# Side-chain substitutions in a minibinder against GreA

Target, transcription elongation factor GreA from Candidatus Spechtbacteria: MEEVKLTQQEYEKLNKELYELEQKERPHIAKLLKEAIEQGDLGENDAYAQAKDRQARLEMKIREAKEILKKAKIIQKTKTDKVQVGSSIKVKSSDGKEREFTIVSAQSSDPSGGKISYNSPIGKAFMGHKSGDSVQIELPIGKKEYKILNIN

Starting minibinder, 73 residues: GLENLSPGDKRLLARLRDRASELERQVILAFGKVKNPYGASLAERRENRRELRSLVAQYDATMRAIRAVEARA

Folding the sequences together gives this model.
């Protein structure tokens, strides 16, 4: 992933998250580990093992956030009638059902909430299209066609 | 036509179509996780692929059931 497209709001949120991870979470976990070591609690005790696990996940999150910020290309939501990062779209599938998706960056993806990454197969298929367009998407269950009803 | 289905078959068909629609939604989401595994561990990625395969199988079975009910008309 050579470039990561973010809205200004997403960029600021990621910076805030990184600050909290580095300035609040990292020192907190370091303190927990120090306390477990000082009490001689290194064996099968859950406290030390849990703190080490949290530390590993924290450091992975920090690394990923830094990489995204380093590769970030901030895009502005422009006045356009086309699907772009930040757009919410309402579509109609061939079975007549209506669905809503919001096009977001990868780190903002939340499929349960309908937030689809712009670089996912679904997101890529919709990018740049207008209301009224029909878009064909290849899914593991077959090719599906969606008509864009509304873009916000 | 489908108007010839019994009331019970019409209700079954409606349930199956709702199920297929929900499975399609779940496939879209699961497929996105498999193709964009941001932050997922190797174990989580394997689980995501298993979930996708299961959902696809359920969708296919539901579509076969729909076709079978439709053939009764």
């Amino acid at each position: 992933m050579e470039e990561v497209k973010l809205t200004q709001q997403e960029y600021e949120k990621l910076n805030k998250e990184l600050y909290e991870l580095e300035q609040k979470e990292r020192p907190h976990i370091a303190k927990l580990l120090k306390e477990a070591i000082e009490q001689g609690d290194l064996g099968e005790n859950d406290a030390y093992a849990q703190a080490k696990d949290r530390q590993a996940r924290l450091e992975m999150k920090i690394r990923e956030a830094k990489e995204i910020l380093k590769k970030a290309k901030i895009i502005q939501k422009t006045k356009t009638d086309k699907v772009q990062v930040g757009s919410s779209i309402k579509v109609k599938s061939s079975d007549g059902k209506e669905r809503e998706f919001t096009i977001v960056s990868a780190q903002s993806s939340d499929p349960s909430g309908g937030k689809i990454s712009y670089n996912s197969p679904i997101g890529k298929a919709f990018m740049g299209h207008k209301s009224g367009d029909s878009v064909q998407i290849e899914l593991p269950i077959g090719k599906k066609e969606y008509k864009i009803l509304n873009i916000n | 036509g489908l108007e010839n289905l019994s009331p019970g078959d019409k209700r079954l068909l409606a349930r199956l179509r709702d199920r297929a629609s929900e499975l399609e939604r779940q496939v879209i989401l699961a497929f996105g996780k498999v193709k964009n595994p941001y932050g997922a561990s190797l174990a989580e990625r394997r689980e995501n692929r298993r979930e996708l395969r299961s959902l696809v199988a359920q969708y296919d079975a539901t579509m076969r059931a729909i076709r079978a009910v439709e053939a009764r008309a």

The site combines a hydrophobic patch (Phe101, Pro121, Ile122, Leu139, Tyr146) with a charged edge (Asp95, Lys97, Arg99). Binder helix 1 runs across both and reaches target Pro111. The following binder loop places Tyr38 against target Ile68 and Gln107, while helix 2 meets the target loop bearing Pro140 and Ile141.

All structures and binding outcomes described here come from computation, not from measurement. Each trial applies its substitutions to the best design so far and is compared with that design.

## Helix 1 and its flanking contacts

In trial 1, Arg25His/Ile28Arg is predicted to leave binding about the same. His25 rests against target Arg99, which Arg25 only grazed. Arg28 keeps the isoleucine's contacts with target Phe101, Ile122 and Tyr146 and hydrogen-bonds to Tyr146, but loses Leu139 and brings a positive charge near Arg99. These gains and costs may cancel, and the starting design is retained.

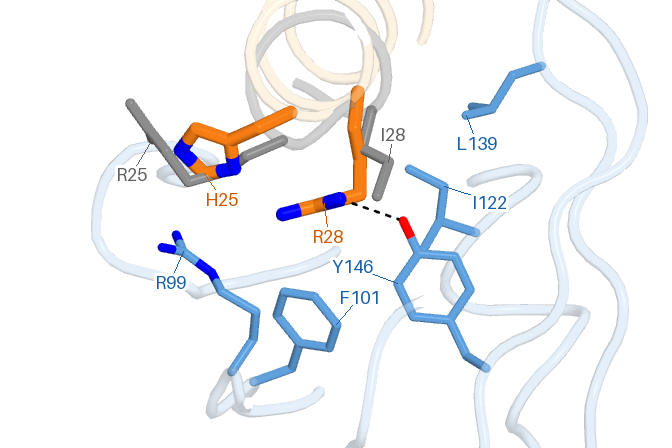
Arg25His/Ile28Arg is shown with old side chains in gray, new ones in orange, and target Arg99, Phe101, Ile122, Leu139 and Tyr146 in blue. In every panel, a dashed line is a polar contact in that particular model; the discussion ignores those that don't recur across predictions.

Glu24Tyr/Leu29Met, in trial 2, is predicted to impair binding severely. The variant has no reliable pose, so only the original contacts can be read. Binder Glu24 lay against target Ile141 and Lys144 and hydrogen-bonded to Tyr146, while Leu29 touched target Pro111. A bulky neutral ring may be a poor replacement for a carboxylate beside a lysine, though methionine could also contribute.

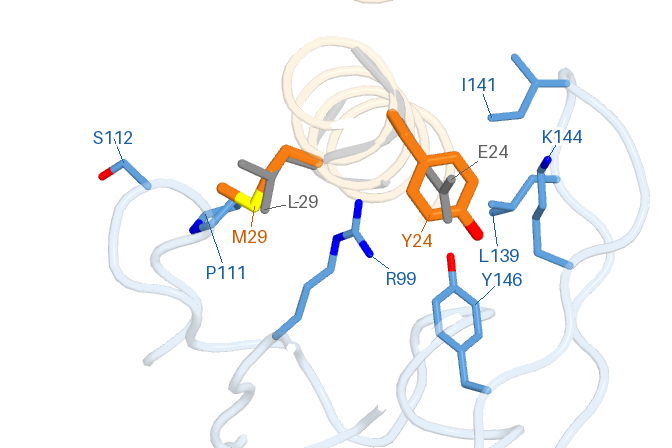
Glu24Tyr/Leu29Met is laid onto the earlier design's pose, near target Pro111, Ile141, Lys144 and Tyr146.

Trial 3 introduces Arg25Lys/Tyr38Trp, with little predicted effect on binding. Lys25 preserves both the charge and the marginal contact with target Arg99. Trp38 covers target Ile68 and Gln107 as tyrosine did and extends to Ala106, suggesting that either aromatic ring suits this surface. Neither substitution is kept.

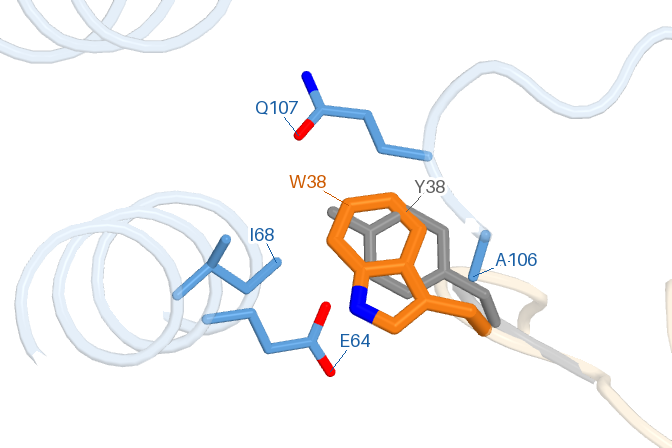
Tyr38Trp is shown with target Glu64, Ile68, Ala106 and Gln107.

For Leu29Trp/Tyr59Gln, trial 4 predicts greatly impaired binding, and the binder cannot be placed with confidence. Tryptophan may be too large for the space leucine occupied at target Pro111. Glutamine also removes the phenol side chain that lay on target Ile141 and hydrogen-bonded to Lys144. Either change could be responsible.

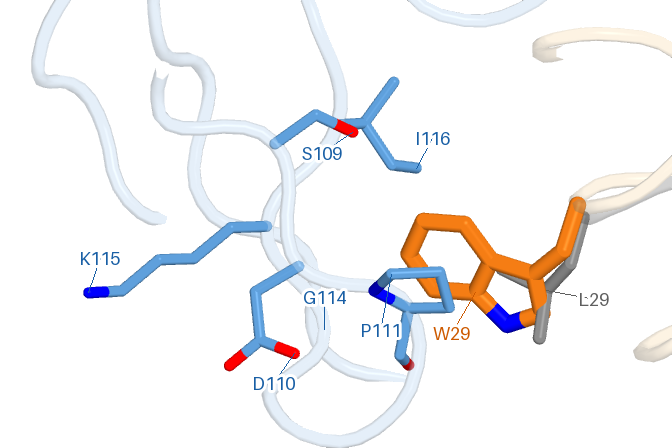
Leu29Trp appears beside target Ser109, Asp110, Pro111 and Ile116.

Arg25Asn/Val27Pro is predicted to impair binding sharply in trial 5, leaving no well-defined complex. Binder Arg25 had little contact to lose, whereas Val27 sat against target Ile141. Proline lacks the backbone NH needed for helical hydrogen bonding, so distortion of helix 1 is a plausible cause.

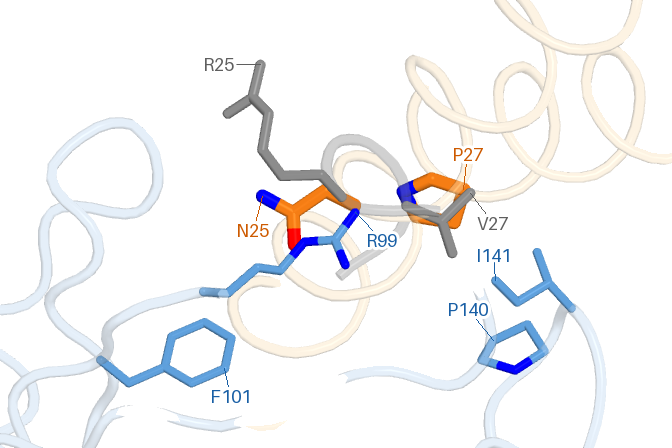
Arg25Asn/Val27Pro is shown with target Arg99, Phe101, Pro140 and Ile141.

In trial 6, Leu29Ile/Phe31Tyr is predicted to improve binding. Ile29 holds the contact with target Pro111 and adds Ser112. Tyr31 retains the phenylalanine's packing against target Pro121, Leu139 and Pro140 and also reaches Ile122, while binder Tyr38 gains target Glu64. These conservative changes appear to refine the fit, although their separate shares are unknown. Both are carried forward in the best design so far.

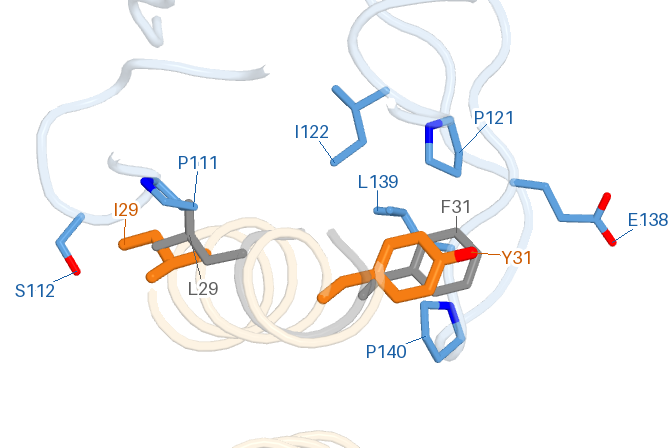
Leu29Ile/Phe31Tyr is shown among target Pro111, Ser112, Pro121, Ile122, Leu139 and Pro140.

## The target's charged edge and Pro140

Trial 7 makes Asp18Gln/Leu52Ile, which is predicted to impair binding. Neutral Gln18 gives up the aspartate's salt bridge to target Lys97 and finds no stable partner. On helix 2, Ile52 touches target Pro140 as leucine did. The lost charge pair may matter, but contacts also shift elsewhere: binder Ile29 trades target Ser112 for Gly114, and binder Tyr38 leaves target Gln107.

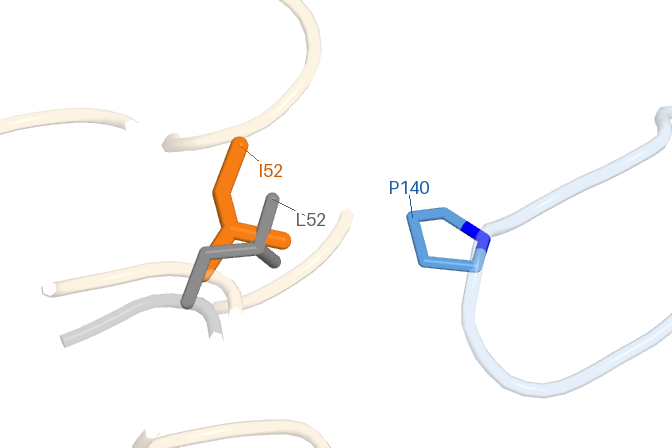
Leu52Ile is shown next to target Pro140.

Impaired binding is also predicted for Arg25Trp/Leu52Tyr in trial 8. Trp25 spreads over target Arg99, Phe101 and Tyr146, and binder Glu22 gains salt bridges to target Lys97 and Arg99. However, binder Ile28 loses target Phe101, binder Glu24 loses target Ile141, and Tyr52 scarcely reaches target Pro140. The larger rings may make new contacts at the expense of better-fitting ones.

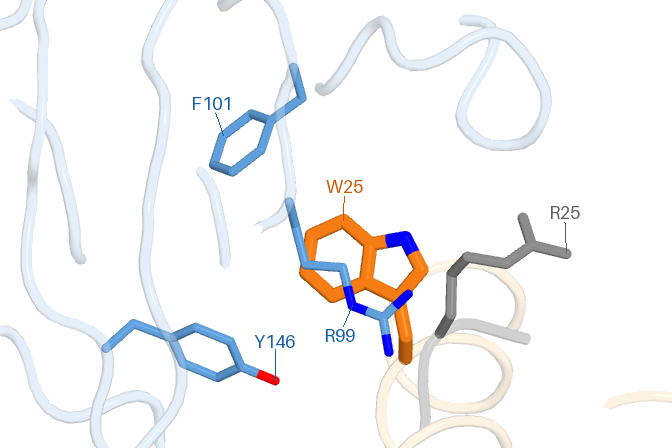
Arg25Trp appears with target Arg99, Phe101 and Tyr146.

## The hydrophobic patch and its rim

Ile28Trp/Val56Trp, in trial 9, is predicted to impair binding heavily, and no dependable pose emerges. Binder Ile28 fitted against target Phe101, Ile122 and Leu139, and binder Val56 against target Ile141. Tryptophan keeps these positions hydrophobic but adds considerable bulk, probably more than one or both sites can hold.

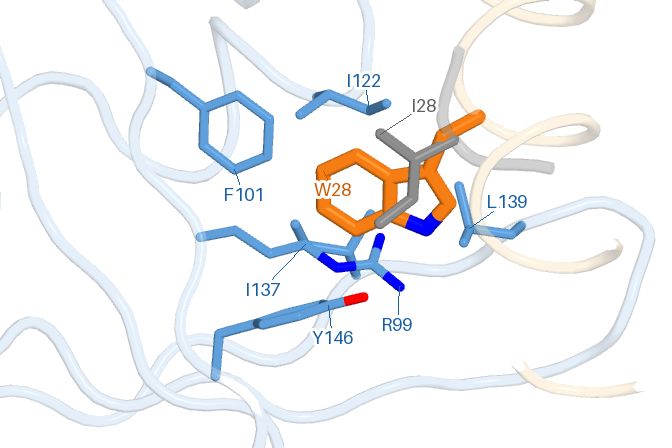
Ile28Trp is shown among target Phe101, Ile122, Ile137, Leu139 and Tyr146.

With Glu24Met/Ala40Glu in trial 10, predicted binding is severely impaired and the binder's placement is uncertain. Methionine cannot reproduce the glutamate's hydrogen bond to target Tyr146 or its charge beside Lys144. Binder Ala40 had no lasting target contact, although a new charge could disturb its loop. Together with trial 2, this points to a role for Glu24 without isolating it.

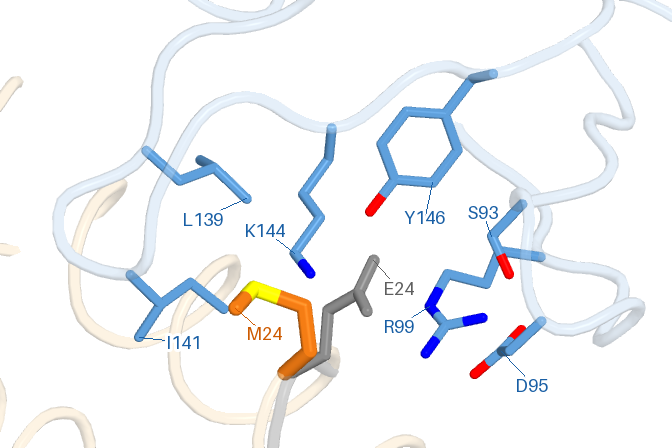
Glu24Met is overlaid on the earlier design's pose, with target Asp95, Ile141, Lys144 and Tyr146.

Trial 11 tests Ile28Met/Tyr31Arg and predicts a large impairment of binding, with no trustworthy pose. Arg31 substitutes a flexible, charged chain for the ring that lay on target Pro121, Ile122, Leu139 and Pro140. Met28 remains nonpolar but loses the isoleucine's branching. Since position 28 accepted arginine in trial 1, the change at 31 is the likelier cause.

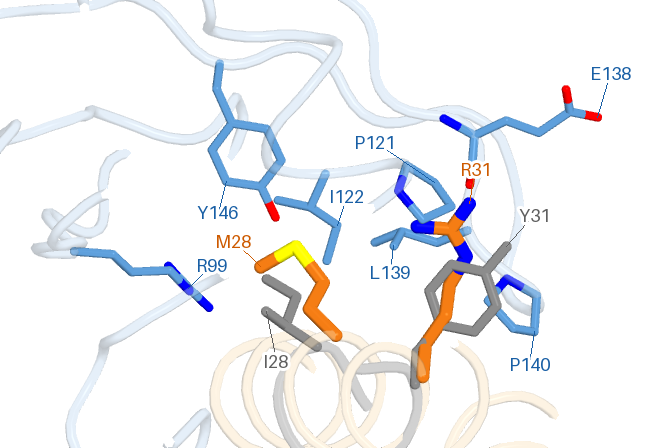
Ile28Met/Tyr31Arg is placed on the earlier design's pose, near target Pro121, Ile122, Leu139, Pro140 and Tyr146.

In trial 12, Ser21Thr/Gly39Ile is predicted to impair binding greatly. Thr21 preserves the serine's contacts with target Asp95, Lys97 and Arg99. Ile39 presses against target Glu64 and Ile68, where glycine only brushed Glu64. Meanwhile, binder Ile29, Tyr31 and Asn36 lose their packing with target Ser112, Ile122 and Ala106, respectively. A branched residue in place of glycine may reshape the loop and shift its neighbours.

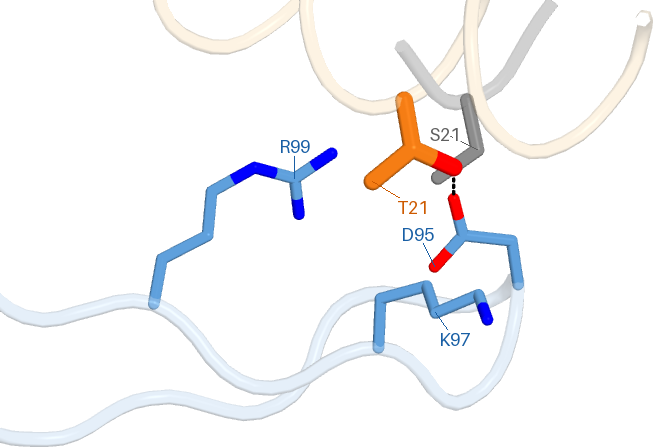
Ser21Thr is shown with target Asp95, Lys97 and Arg99.

## The end of helix 1 at target Pro111 and Pro121

Tyr31Leu/Lys33Ser is predicted to impair binding in trial 13. Leu31 still meets target Pro121 and Pro140 but no longer Ile122 or Leu139. Binder position 33 makes only glancing contact with target Pro111 before and after. Reduced coverage of the hydrophobic patch is the more likely explanation, though binder Asn36 also loses its packing against target Ala106.

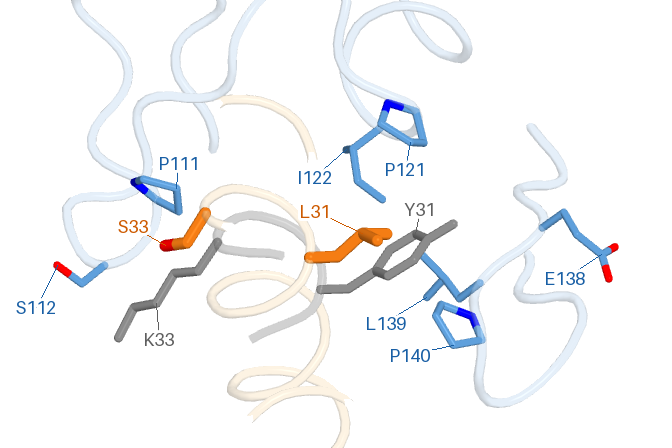
Tyr31Leu/Lys33Ser appears with target Pro111, Ser112, Pro121, Ile122, Leu139 and Pro140.

Trial 14 introduces Gly32Ala/Lys35Thr, which is predicted to improve binding. Ala32 sets a methyl group against target Pro111, which glycine hardly reached, and neighbouring binder Lys33 now packs there too. Thr35 maintains the lysine's contact with target Pro121 using a shorter, neutral side chain. Closer packing and alanine's preference for helices could both help. The pair joins Leu29Ile/Phe31Tyr in the best design so far.

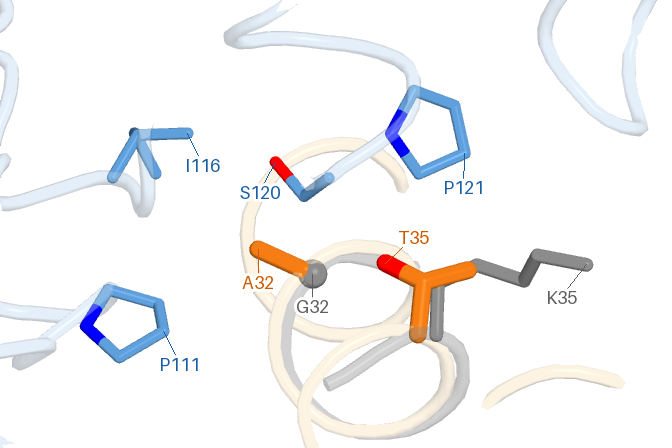
Gly32Ala/Lys35Thr is shown with target Pro111, Ile116, Ser120 and Pro121.

## Helix 2 and the outer contacts

Asp60Phe/Met63Glu leaves predicted binding essentially unchanged in trial 15. Phe60 reaches target Ile141, whereas aspartate had no persistent contact, and binder position 63 stays clear of the target. Binder Val27, Val56 and Tyr59 already meet Ile141, so another hydrophobic group may add little. The pair is not adopted.

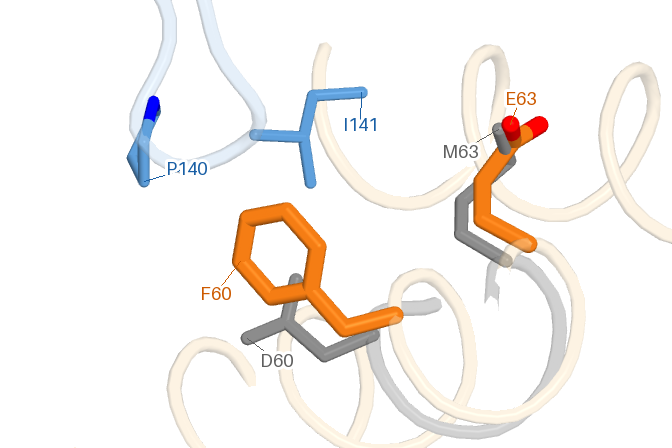
Asp60Phe/Met63Glu is shown with target Pro140 and Ile141.

In trial 16, Tyr31Leu/Tyr38Lys is predicted to impair binding. Leu31 retains only target Pro140 from the tyrosine's contacts. Binder Tyr38 covered target Glu64, Ile68, Ala106 and Gln107, but Lys38 merely skims Gln107 and forms no salt bridge with Glu64. Both substitutions remove broad aromatic packing, and both may contribute.

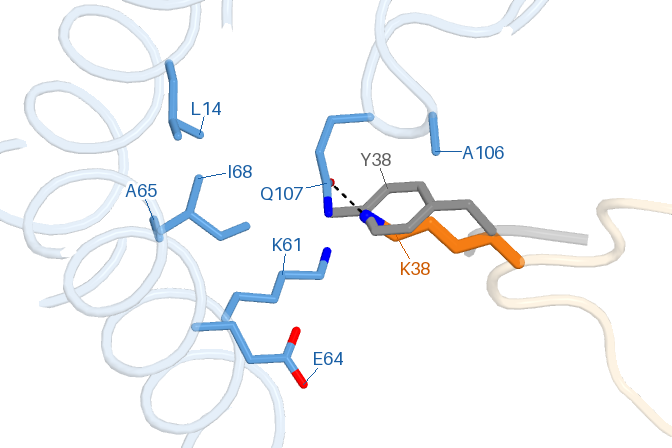
Tyr38Lys appears among target Lys61, Glu64, Ile68, Ala106 and Gln107.

For Arg25Tyr/Val56Thr, trial 17 predicts no appreciable change in binding. Tyr25 lies on target Arg99 and Phe101, making fuller contact than arginine, and binder Asp18 regains a salt bridge to target Lys97 that the best design so far lacks. Thr56, similar in shape to valine, stays on target Ile141. The added contacts bring no evident benefit, and the pair is set aside.

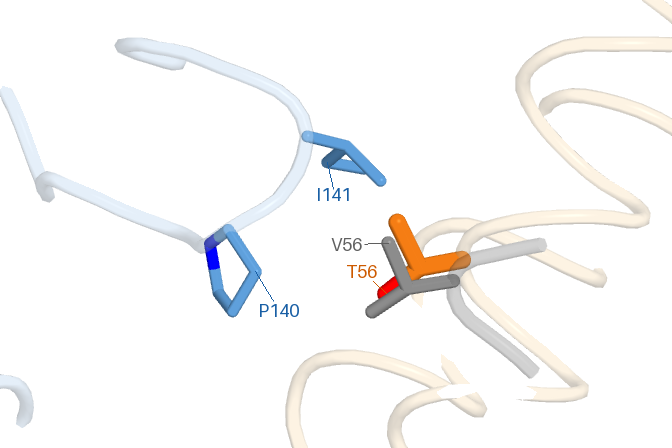
Val56Thr is shown beside target Pro140 and Ile141.

Trial 18 combines Ala14Arg/Asp60Phe, and binding is predicted to stay about level. Neither alanine nor arginine at binder position 14, on helix 1, engages the target steadily. Phe60 again touches target Ile141, supporting the inference that this contact is dispensable. Neither substitution is carried forward.

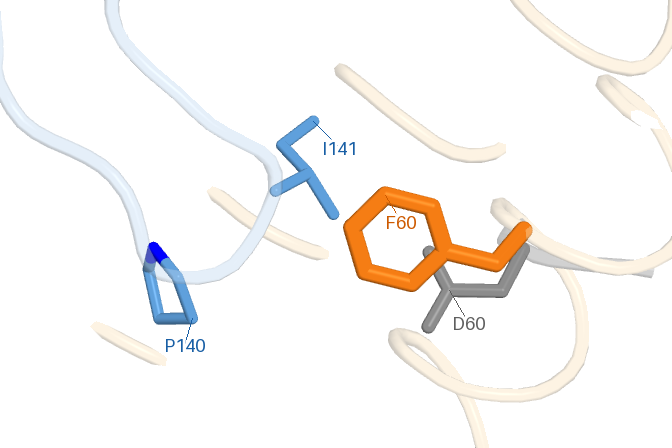
Asp60Phe appears with target Pro140 and Ile141.

Arg25Tyr/Asp60Phe, in trial 19, is predicted neither to improve nor to impair binding noticeably. Tyr25 again meets target Arg99 and Phe101, and Phe60 meets target Ile141. Binder Asp18 pairs with target Lys97 and binder Ile28 gains target Ile122, while binder Ile29 loses target Ser112. The contacts alone do not explain the lack of gain, and the pair is not kept.

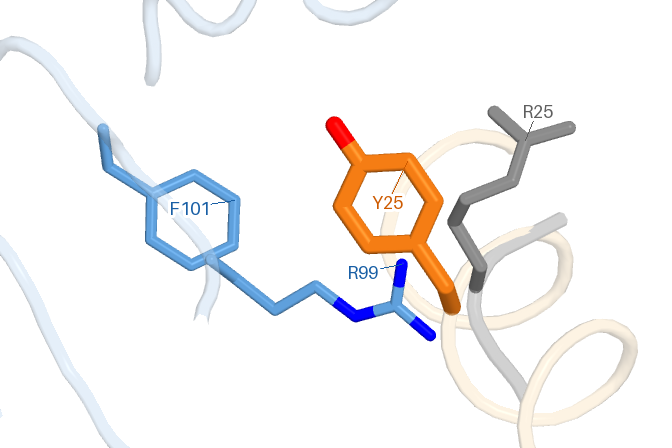
Arg25Tyr is shown with target Arg99 and Phe101.

## The interface as a whole

The best design overall comes from trial 14 and carries Leu29Ile/Phe31Tyr/Gly32Ala/Lys35Thr. It is predicted to bind far better than the starting design, and its interface is modelled with confidence.

Final sequence: GLENLSPGDKRLLARLRDRASELERQVIIAYAKVTNPYGASLAERRENRRELRSLVAQYDATMRAIRAVEARA

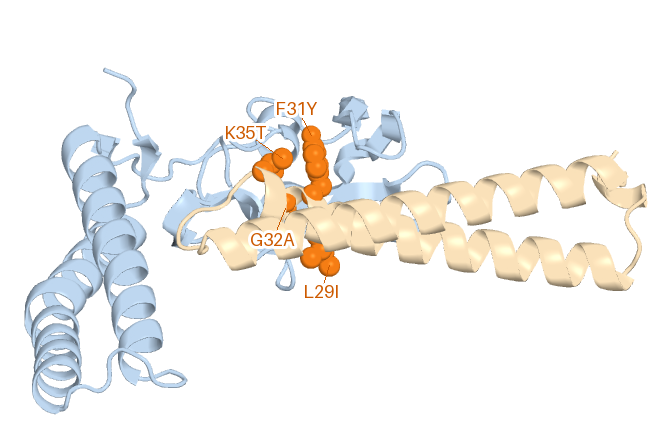
The whole final complex is shown with the target in pale blue, the binder in pale orange and side chains that differ from the start as orange spheres.

The predictions favor a closely fitted, largely hydrophobic face on helix 1. Binder Ile28 sits on target Phe101 and Leu139, and an aromatic ring at 31, here tyrosine, spans target Pro121, Ile122, Leu139 and Pro140. Compact side chains suit the target's prolines: binder Ile29 and Ala32 at Pro111, and binder Thr35 at Pro121. Because substitutions come in pairs, these individual preferences remain inferences.

Around that core, the predictions favor keeping binder Glu24 beside target Tyr146 and Lys144, an aromatic residue at 38 against target Ile68, and glycine at 39. In the final model, binder Ser21 hydrogen-bonds to target Asp95, and binder Asn36 to target Ser109 and the Ala106 backbone. Binder Val27, Leu52, Val56 and Tyr59 supply nonpolar packing around target Pro140 and Ile141.

The predictions disfavor proline within helix 1, loss of the ring at 31, and replacement of Glu24 by a hydrophobic residue. Variants with tryptophan at 25, 28, 29 or 56 also fare worse. Extra contacts from positions 25 and 60 bring no predicted gain, so the modelled target appears to reward a precise fit at the existing core more than a larger contact surface.